User: The target is a bacterial DUF302 domain-containing protein.

Target sequence: MTPSGLTILPSSDGFEATLQRLERKIAERGVPLLARIDHAESASIVGLSMPPTTLLIFGDARVGTPLMQARPTIAIDLPLKMLVWNDAAGQTLVGYNDPVWLVERHGGLGALNDNLARIGALLSDLARTAAGRDKASD

Starting binder: STKLTPEEKKKIEEFLKRKRNRPVRWWAQRVSKFGEQVAAGELSDEEKEKELKELRKNLRNEIKSYKKDPEAREMLEIIFRFLERIGEAR

Folding the sequences together gives this model.
Amino acid sequence: MTPSGLTILPSSDGFEATLQRLERKIAERGVPLLARIDHAESASIVGLSMPPTTLLIFGDARVGTPLMQARPTIAIDLPLKMLVWNDAAGQTLVGYNDPVWLVERHGGLGALNDNLARIGALLSDLARTAAGRDKASD
Amino acid sequence: STKLTPEEKKKIEEFLKRKRNRPVRWWAQRVSKFGEQVAAGELSDEEKEKELKELRKNLRNEIKSYKKDPEAREMLEIIFRFLERIGEAR
């Protein structure tokens, strides 16, 4: 069952290639990468095991600040983030929060529809590239 | 056999001491768990075949990710041969 507001794409490649493509694409788009959280490593440090699971947190204040000015509570959901993980069968997946869903949970941002469209385009482009789904044969 | 040999296990463990590689670590554990389930009779033939098919497909994809890292790829290839041995076990 897919959580509400979460967009998930299966990757055509394994975890390492998928993560590397995502990181490369973020850099190519000129988007600051603010944090990398390797949940599987964190689990390993405390003696627990889980599949590879890495959260990338990225964003630009030029995009995020107008959203937070319009609706301060959206700051709890920013910066943007994308998850790369393996499920229990080893299928690599890429996921992100749907920006429409994010905005709706904070009461909507009406006048910022162009910003929202640009965020959606960025997230879709990043996820499709990471998953290897931006080719014509997709 | 449904277990990694002592030689295979030692090779993977020594690799992981020198180079953190979470896919190699997890795949060794995940396929070992599958082997334990098969040996314990915990899976129906249908469940075993379904799980084997998914694991085989996904591990092949992971191996492809390491075309330019032959040491990590070698570890995953060891795990893949192990998976195939489990699939042949009754």
């Amino acid at each position: 069952m897919t959580p509400s507001g979460l967009t998930i794409l299966p990757s055509s490649d394994g975890f390492e290639a998928t993560l590397q493509r995502l990181e490369r694409k973020i850099a190519e788009r000129g988007v600051p990468l603010l944090a990398r959280i390797d949940h599987a490593e964190s689990a390993s440090i405390v003696g627990l095991s889980m599949p590879p699971t890495t959260l990338l947190i990225f964003g630009d204040a030029r995009v995020g600040t107008p959203l937070m000015q319009a609706r301060p509570t959206i700051a709890i959901d920013l910066p943007l983030k994308m998850l790369v993980w393996n499920d229990a069968a080893g299928q690599t997946l890429v996921g992100y929060n749907d920006p429409v869903w994010l905005v709706e949970r904070h009461g909507g941002l009406g006048a910022l529809n162009d910003n929202l469209a640009r965020i959606g385009a960025l997230l879709s482009d990043l996820a499709r590239t990471a998953a290897g789904r931006d080719k014509a044969s997709d | 056999s449904t277990k990694l040999t002592p030689e295979e296990k030692k090779k993977i463990e020594e690799f992981l001491k020198r180079k953190r590689n979470r896919p190699v670590r997890w795949w060794a554990q995940r396929v070992s768990k599958f082997g334990e389930q098969v040996a314990a009779g915990e899976l129906s033939d249908e469940e075993k075949e379904k799980e084997l098919k998914e694991l085989r497909k996904n591990l092949r994809n992971e191996i492809k990710s390491y075309k330019k890292d032959p040491e990590a790829r070698e570890m995953l290839e060891i795990i893949f041969r192990f998976l195939e041995r489990i699939g042949e076990a009754r």

Model: All structures and binding outcomes here are computed, and none has experimental support.

User: Hypothetically, would N58Y make this binder better or worse at binding the target?

Model: Neither, by prediction. Asn58, in the binder's third helix, lies against target Ala89, Gly90 and Gln91 and hydrogen-bonds to the Ala89 backbone. Tyrosine covers the same patch and bonds to Gln91 instead, apparently an even trade, while binder Arg20 stops resting against target Glu41. Asn58 stays.

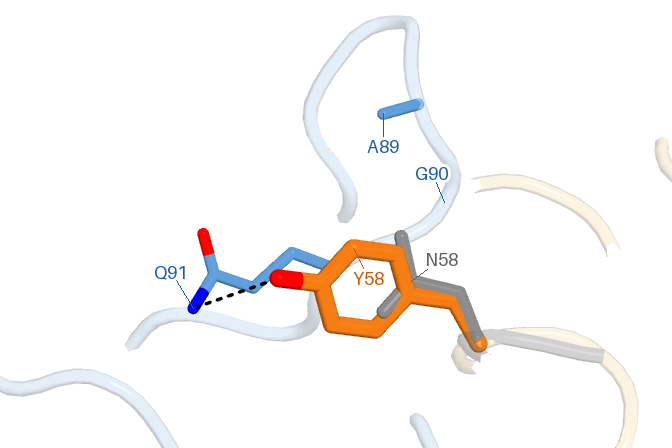
N58Y beside target Ala89, Gly90 and Gln91, with the old side chain gray, the new one orange and target residues blue. Here and below, any dashes link polar atoms that lie close in one sampled model; a bond that most other predictions lack is treated as absent in the text.

User: Where does W27M+N58H land relative to the running best?

Model: Far below it, with no reliable binding mode predicted. Trp27, in the binder's second helix, covers target Gly90, next to Asn58. Glycine leaves backbone exposed, which a flat ring may cover better than methionine, but the two changes cannot be separated. Both are dropped.

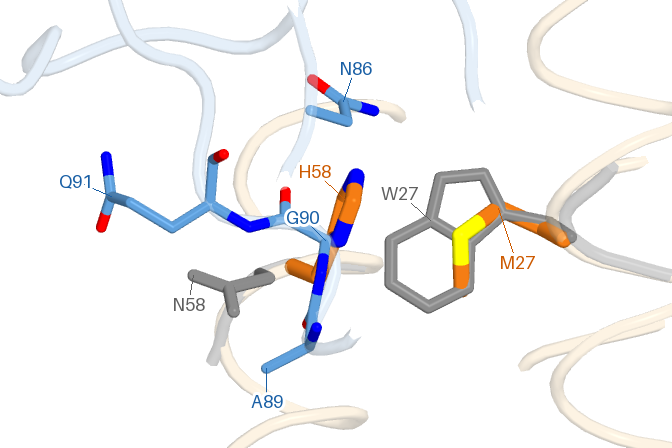
W27M+N58H laid onto the earlier pose, near target Asn86, Ala89, Gly90 and Gln91.

User: Does R20M+R25K retain, exceed or fall short of the running best's binding?

Model: It is predicted to retain it. Methionine gives up the salt bridge from binder loop residue Arg20 to target Glu41 and finds no lasting contact. Lys25, like Arg25, only grazes target Ser44. That bridge seems dispensable, but nothing is gained, so the running best stands.

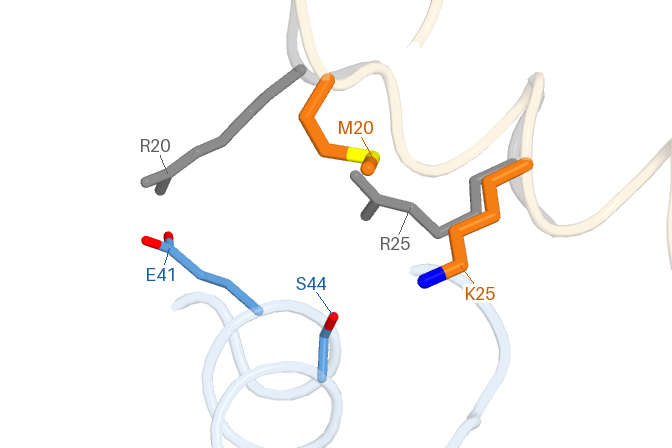
R20M+R25K near target Glu41 and Ser44.

User: Would W26Y+E62Q help or hurt?

Model: It is predicted to hurt, and the binder's placement becomes uncertain. Binder Trp26 nestles against target Pro51, Pro52, Ala88 and Gly90. Binder Glu62 lies against target Gly14 and Phe15 and hydrogen-bonds to the backbone of Phe15 and Glu16. Either the smaller ring or the lost charge could be responsible, and neither change is kept.

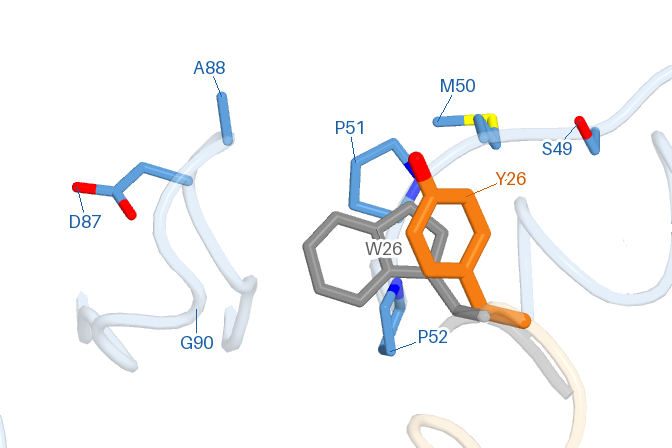
W26Y among target Pro51, Pro52, Ala88 and Gly90.

User: Where does P23S+Q29E land?

Model: Far above the running best in predicted binding, and it takes over. In the second helix, Pro23 rests on target Phe15, whereas serine only brushes Phe15 and Pro52. Glu29 keeps Gln29's hydrogen bond to target Ser49. Elsewhere, binder Arg22 now reaches target Phe15, and binder Ser65 meets target Ala17. Removing proline may let the helix settle, or glutamate may accept the bond better, but neither can be credited alone.

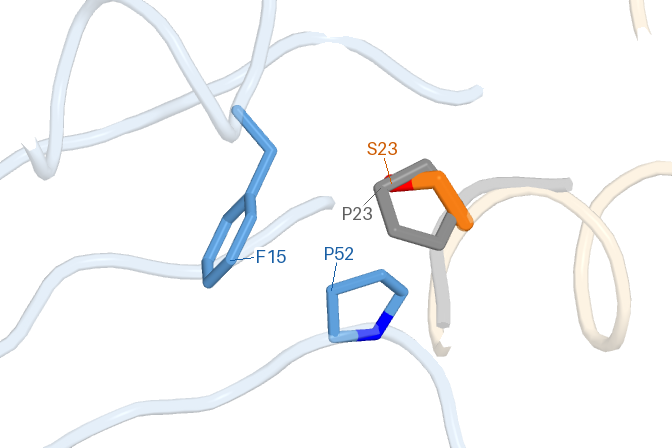
P23S beside target Phe15 and Pro52.

User: Does E29A+E54F retain, exceed or fall short of that binding?

Model: It falls short in the prediction and is discarded. Ala29 cannot hydrogen-bond to target Ser49, and Phe54, like Glu54, hardly reaches target Ala89. Binder Arg25 gains a salt bridge to target Glu41, while Arg22 fits less closely against target Asp38. The lost Ser49 bond is a plausible cause, though not an isolated one.

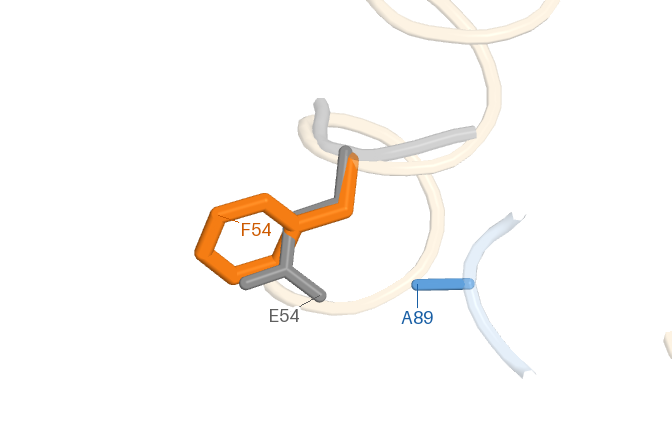
E54F near target Ala89.

User: Hypothetically, would K57L+S65L loosen this binder's hold on the target or tighten it?

Model: It is predicted to loosen it greatly, leaving no dependable placement. In the third helix, Lys57 only skims target Gln91, while Ser65 sits against target Ala17. Leucine may be too bulky there, although K57L could contribute. Neither is kept.

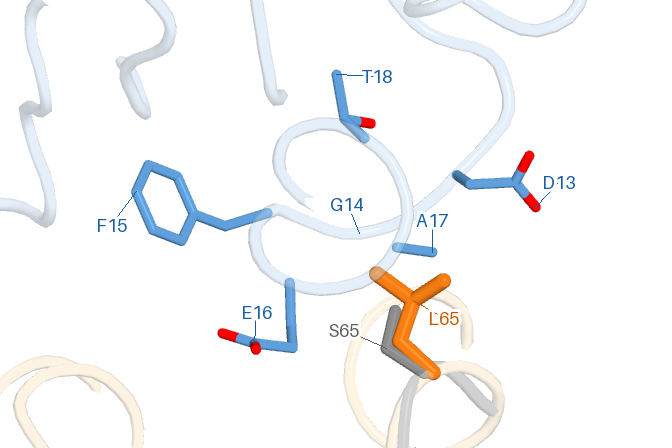
S65L laid onto the earlier pose, near target Gly14, Glu16 and Ala17.

User: Where does E62L+Y66W land?

Model: Far below the running best, with no trustworthy complex predicted. Leucine cannot make Glu62's hydrogen bonds to the target backbone, and tryptophan enlarges binder loop residue Tyr66, which leans on target Glu16. Either could disrupt this site, and both are rejected.

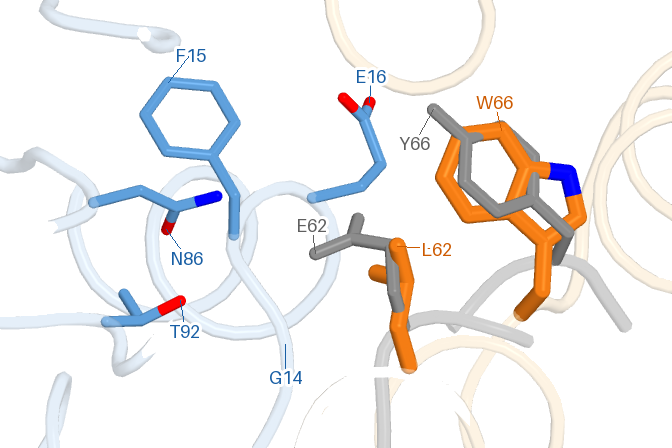
E62L+Y66W laid onto the earlier pose, near target Gly14, Phe15 and Glu16.

User: Does R22K+R30Q retain, exceed or fall short of the running best?

Model: It falls far short in predicted binding, and its docking is uncertain. Binder Arg22 forms salt bridges with target Glu16 and Asp38 and lies against Phe15 and Pro52. Binder Arg30 hydrogen-bonds to the backbone of target Ala88. Both replacements are shorter and might miss these partners. The arginines stay.

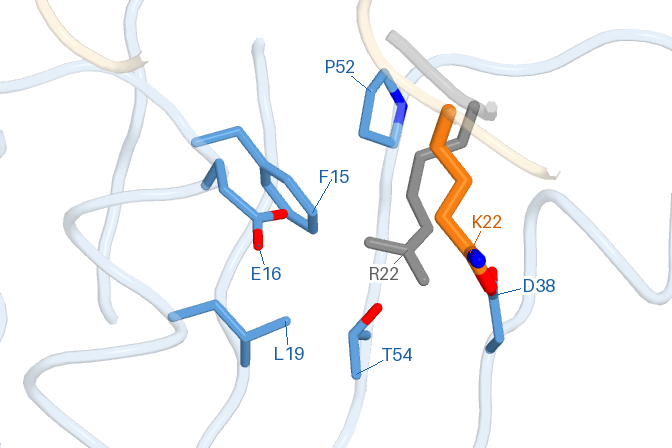
R22K near target Phe15, Glu16, Asp38 and Pro52.

User: Would S65G improve binding or weaken it?

Model: It is predicted to improve it, and becomes the running best. Ser65 presses against target Ala17, while glycine scarcely touches it. No new contact explains the gain. Removing the side chain may relieve crowding, which would also fit the poor showing of the Leu65 variant.

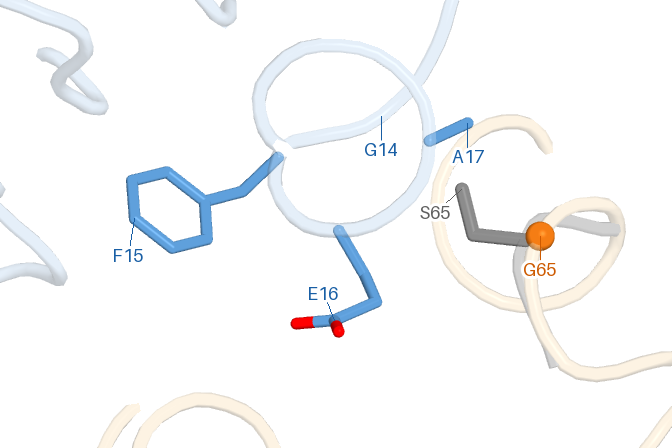
S65G beside target Gly14, Phe15, Glu16 and Ala17.

User: Where does E54M+E62V land?

Model: Far below the running best, and the prediction finds no convincing arrangement. Binder Glu54 now rests against target Ala89, so methionine may disturb that contact. The likelier problem is valine, which cannot replace Glu62's hydrogen bonds. Both are dropped.

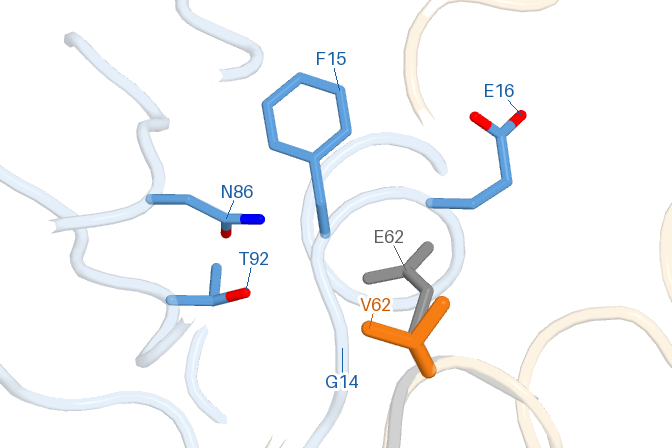
E62V laid onto the earlier pose, near target Gly14, Phe15 and Glu16.

User: Does R20H retain, exceed or fall short of the running best's binding?

Model: It retains it, as computed. Histidine rests against target Glu41 in place of arginine's salt bridge. As with methionine, the positive charge seems unnecessary here. The running best is unchanged.

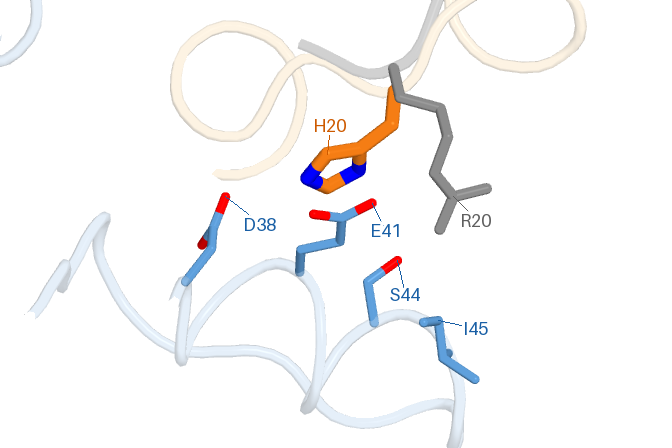
R20H near target Asp38, Glu41 and Ser44.

User: Would R30Y leave this a weaker binder or a stronger one?

Model: Far weaker, by prediction. The hydrogen bond to the target's Ala88 backbone disappears, the binder shifts, and tyrosine bonds to target Thr2 instead. Arginine's long, flexible hydrogen-bond donor may help set the binder's position, which could also explain the R22K+R30Q result. Arg30 stays.

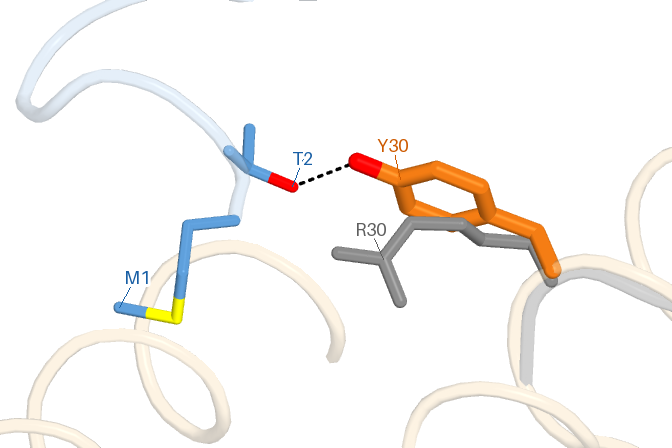
R30Y near target Met1 and Thr2, with the old binder laid onto the new pose.

User: Where does R20H+R22S land?

Model: Above the running best in the prediction, and both changes carry forward. Ser22 gives up Arg22's salt bridges to target Glu16 and Asp38 and its contact with Phe15, but stays against Pro52. His20 rests on target Glu41 and now hydrogen-bonds to Asp38. Since R20H alone is neutral, the gain appears to need R22S, perhaps because serine clears histidine's access to Asp38.

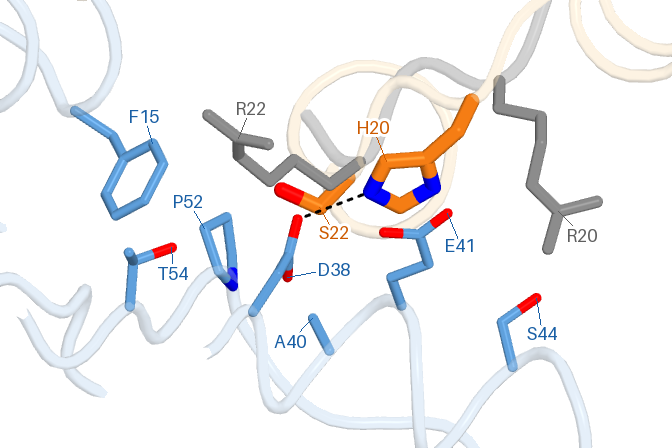
R20H+R22S near target Phe15, Asp38, Glu41 and Pro52.

User: Does L55F+N58Y retain, exceed or fall short of that binding?

Model: It is expected to retain it. Binder Phe55 meets target Ala89 as leucine does. Tyr58 covers target Ala89, Gly90 and Gln91 but loses asparagine's backbone bond, and binder Arg30 loses its bond to target Ala88. The larger rings may compensate, but the pair is not adopted.

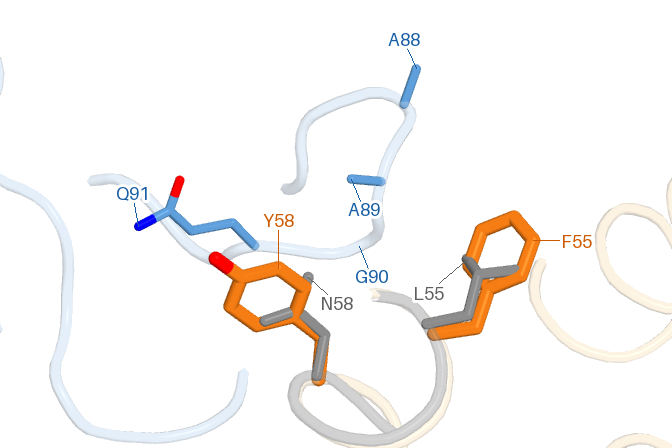
L55F+N58Y beside target Ala88, Ala89, Gly90 and Gln91.

User: Would E62N help or hurt?

Model: It hurts predicted binding badly and is rejected. Asparagine loses the backbone bonds to target Phe15 and Glu16, and only grazes Gly14, Phe15 and Asn86. Phe15 and Glu16 begin a helix, where exposed backbone NH groups typically welcome a carboxylate. A shorter, neutral side chain probably cannot serve them.

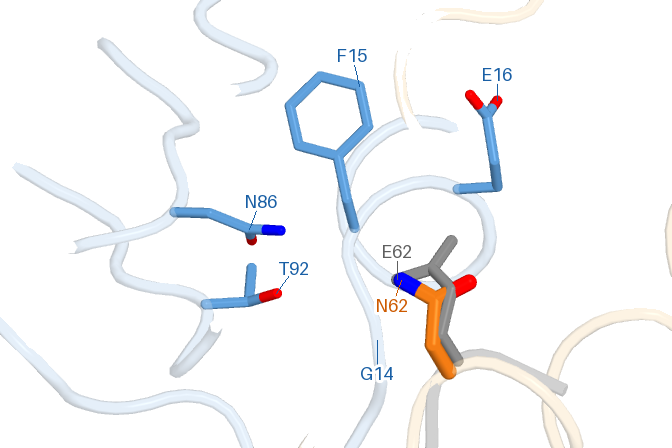
E62N near target Gly14, Phe15, Glu16 and Asn86.

User: Where does L55F alone land?

Model: On par with the running best in predicted binding. Leucine and phenylalanine both lie against target Ala89, whose small methyl group probably offers a larger ring little extra surface. Leu55 stays.

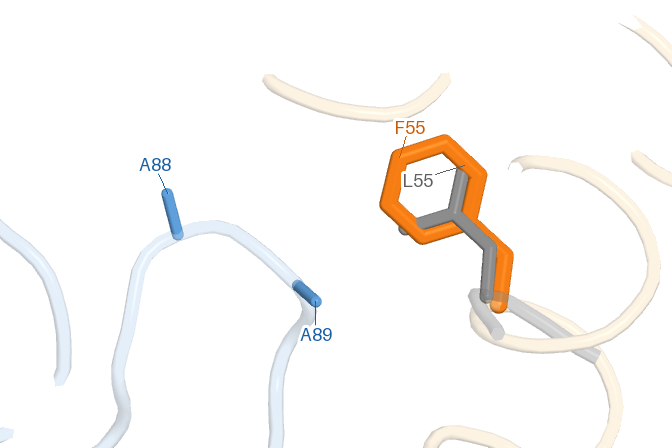
L55F beside target Ala88 and Ala89.

User: Does E62V alone retain, exceed or fall short of the running best?

Model: It falls far short in the prediction and is not kept. Valine makes only glancing contact with target Gly14, Phe15 and Glu16, and the backbone bonds vanish. Binder Ser23 and Tyr66 gain hydrogen bonds to target Glu16 without making up the loss. Every variant lacking Glu62 fares worse, suggesting that both its reach and its charge matter.

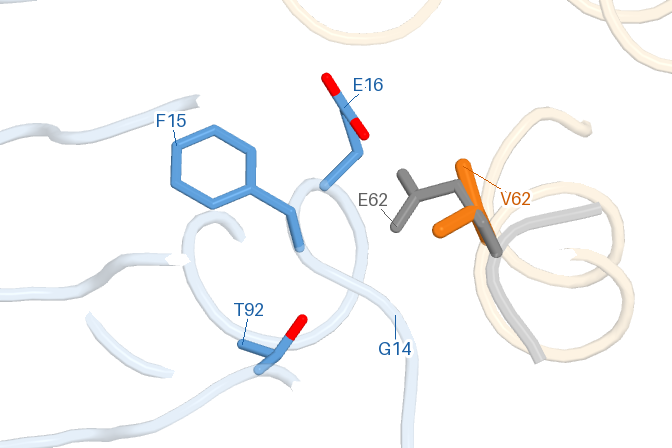
E62V near target Gly14, Phe15 and Glu16.

User: Which design is best overall, and what does this target want?

Model: The best carries R20H+R22S+P23S+Q29E+S65G. Its interface is confidently modelled, and its predicted binding is far better than the starting binder's.

Final binder: STKLTPEEKKKIEEFLKRKHNSSVRWWAERVSKFGEQVAAGELSDEEKEKELKELRKNLRNEIKGYKKDPEAREMLEIIFRFLERIGEAR

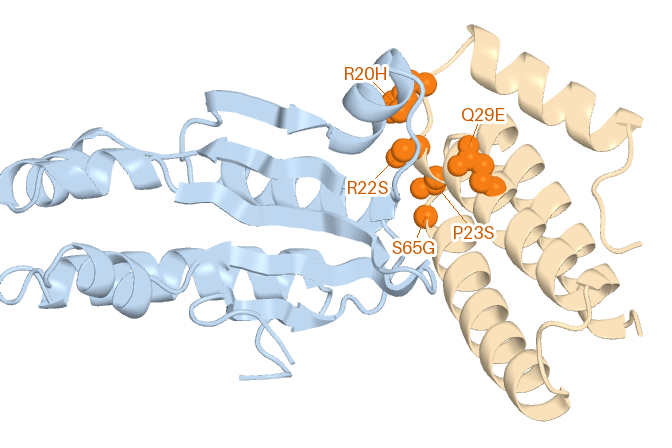
The final complex, with the target pale blue, the binder pale orange and side chains that differ from the start as orange spheres.

The predictions most clearly favor binder Glu62, bonding to the backbone of target Phe15 and Glu16, and binder Arg30, reaching toward target Ala88. They also favor keeping Trp26 against the target's Pro51 and Pro52, Trp27 over Gly90, and a hydrogen-bonding Glu29 facing Ser49, though these positions change only in paired trials.

Small side chains are favored at binder position 65 and, alongside their partner changes, at 22 and 23. With Ser22, His20 suits target Asp38 and Glu41. Binder positions 55 and 58 accept aromatic rings near target Ala89 without predicted gain.

The predictions argue against shortening or neutralizing Glu62, putting tyrosine at 30 and, more tentatively, adding bulk at 65. Nor do they reward salt bridges for their own sake, since the best design gives up those of Arg20 and Arg22.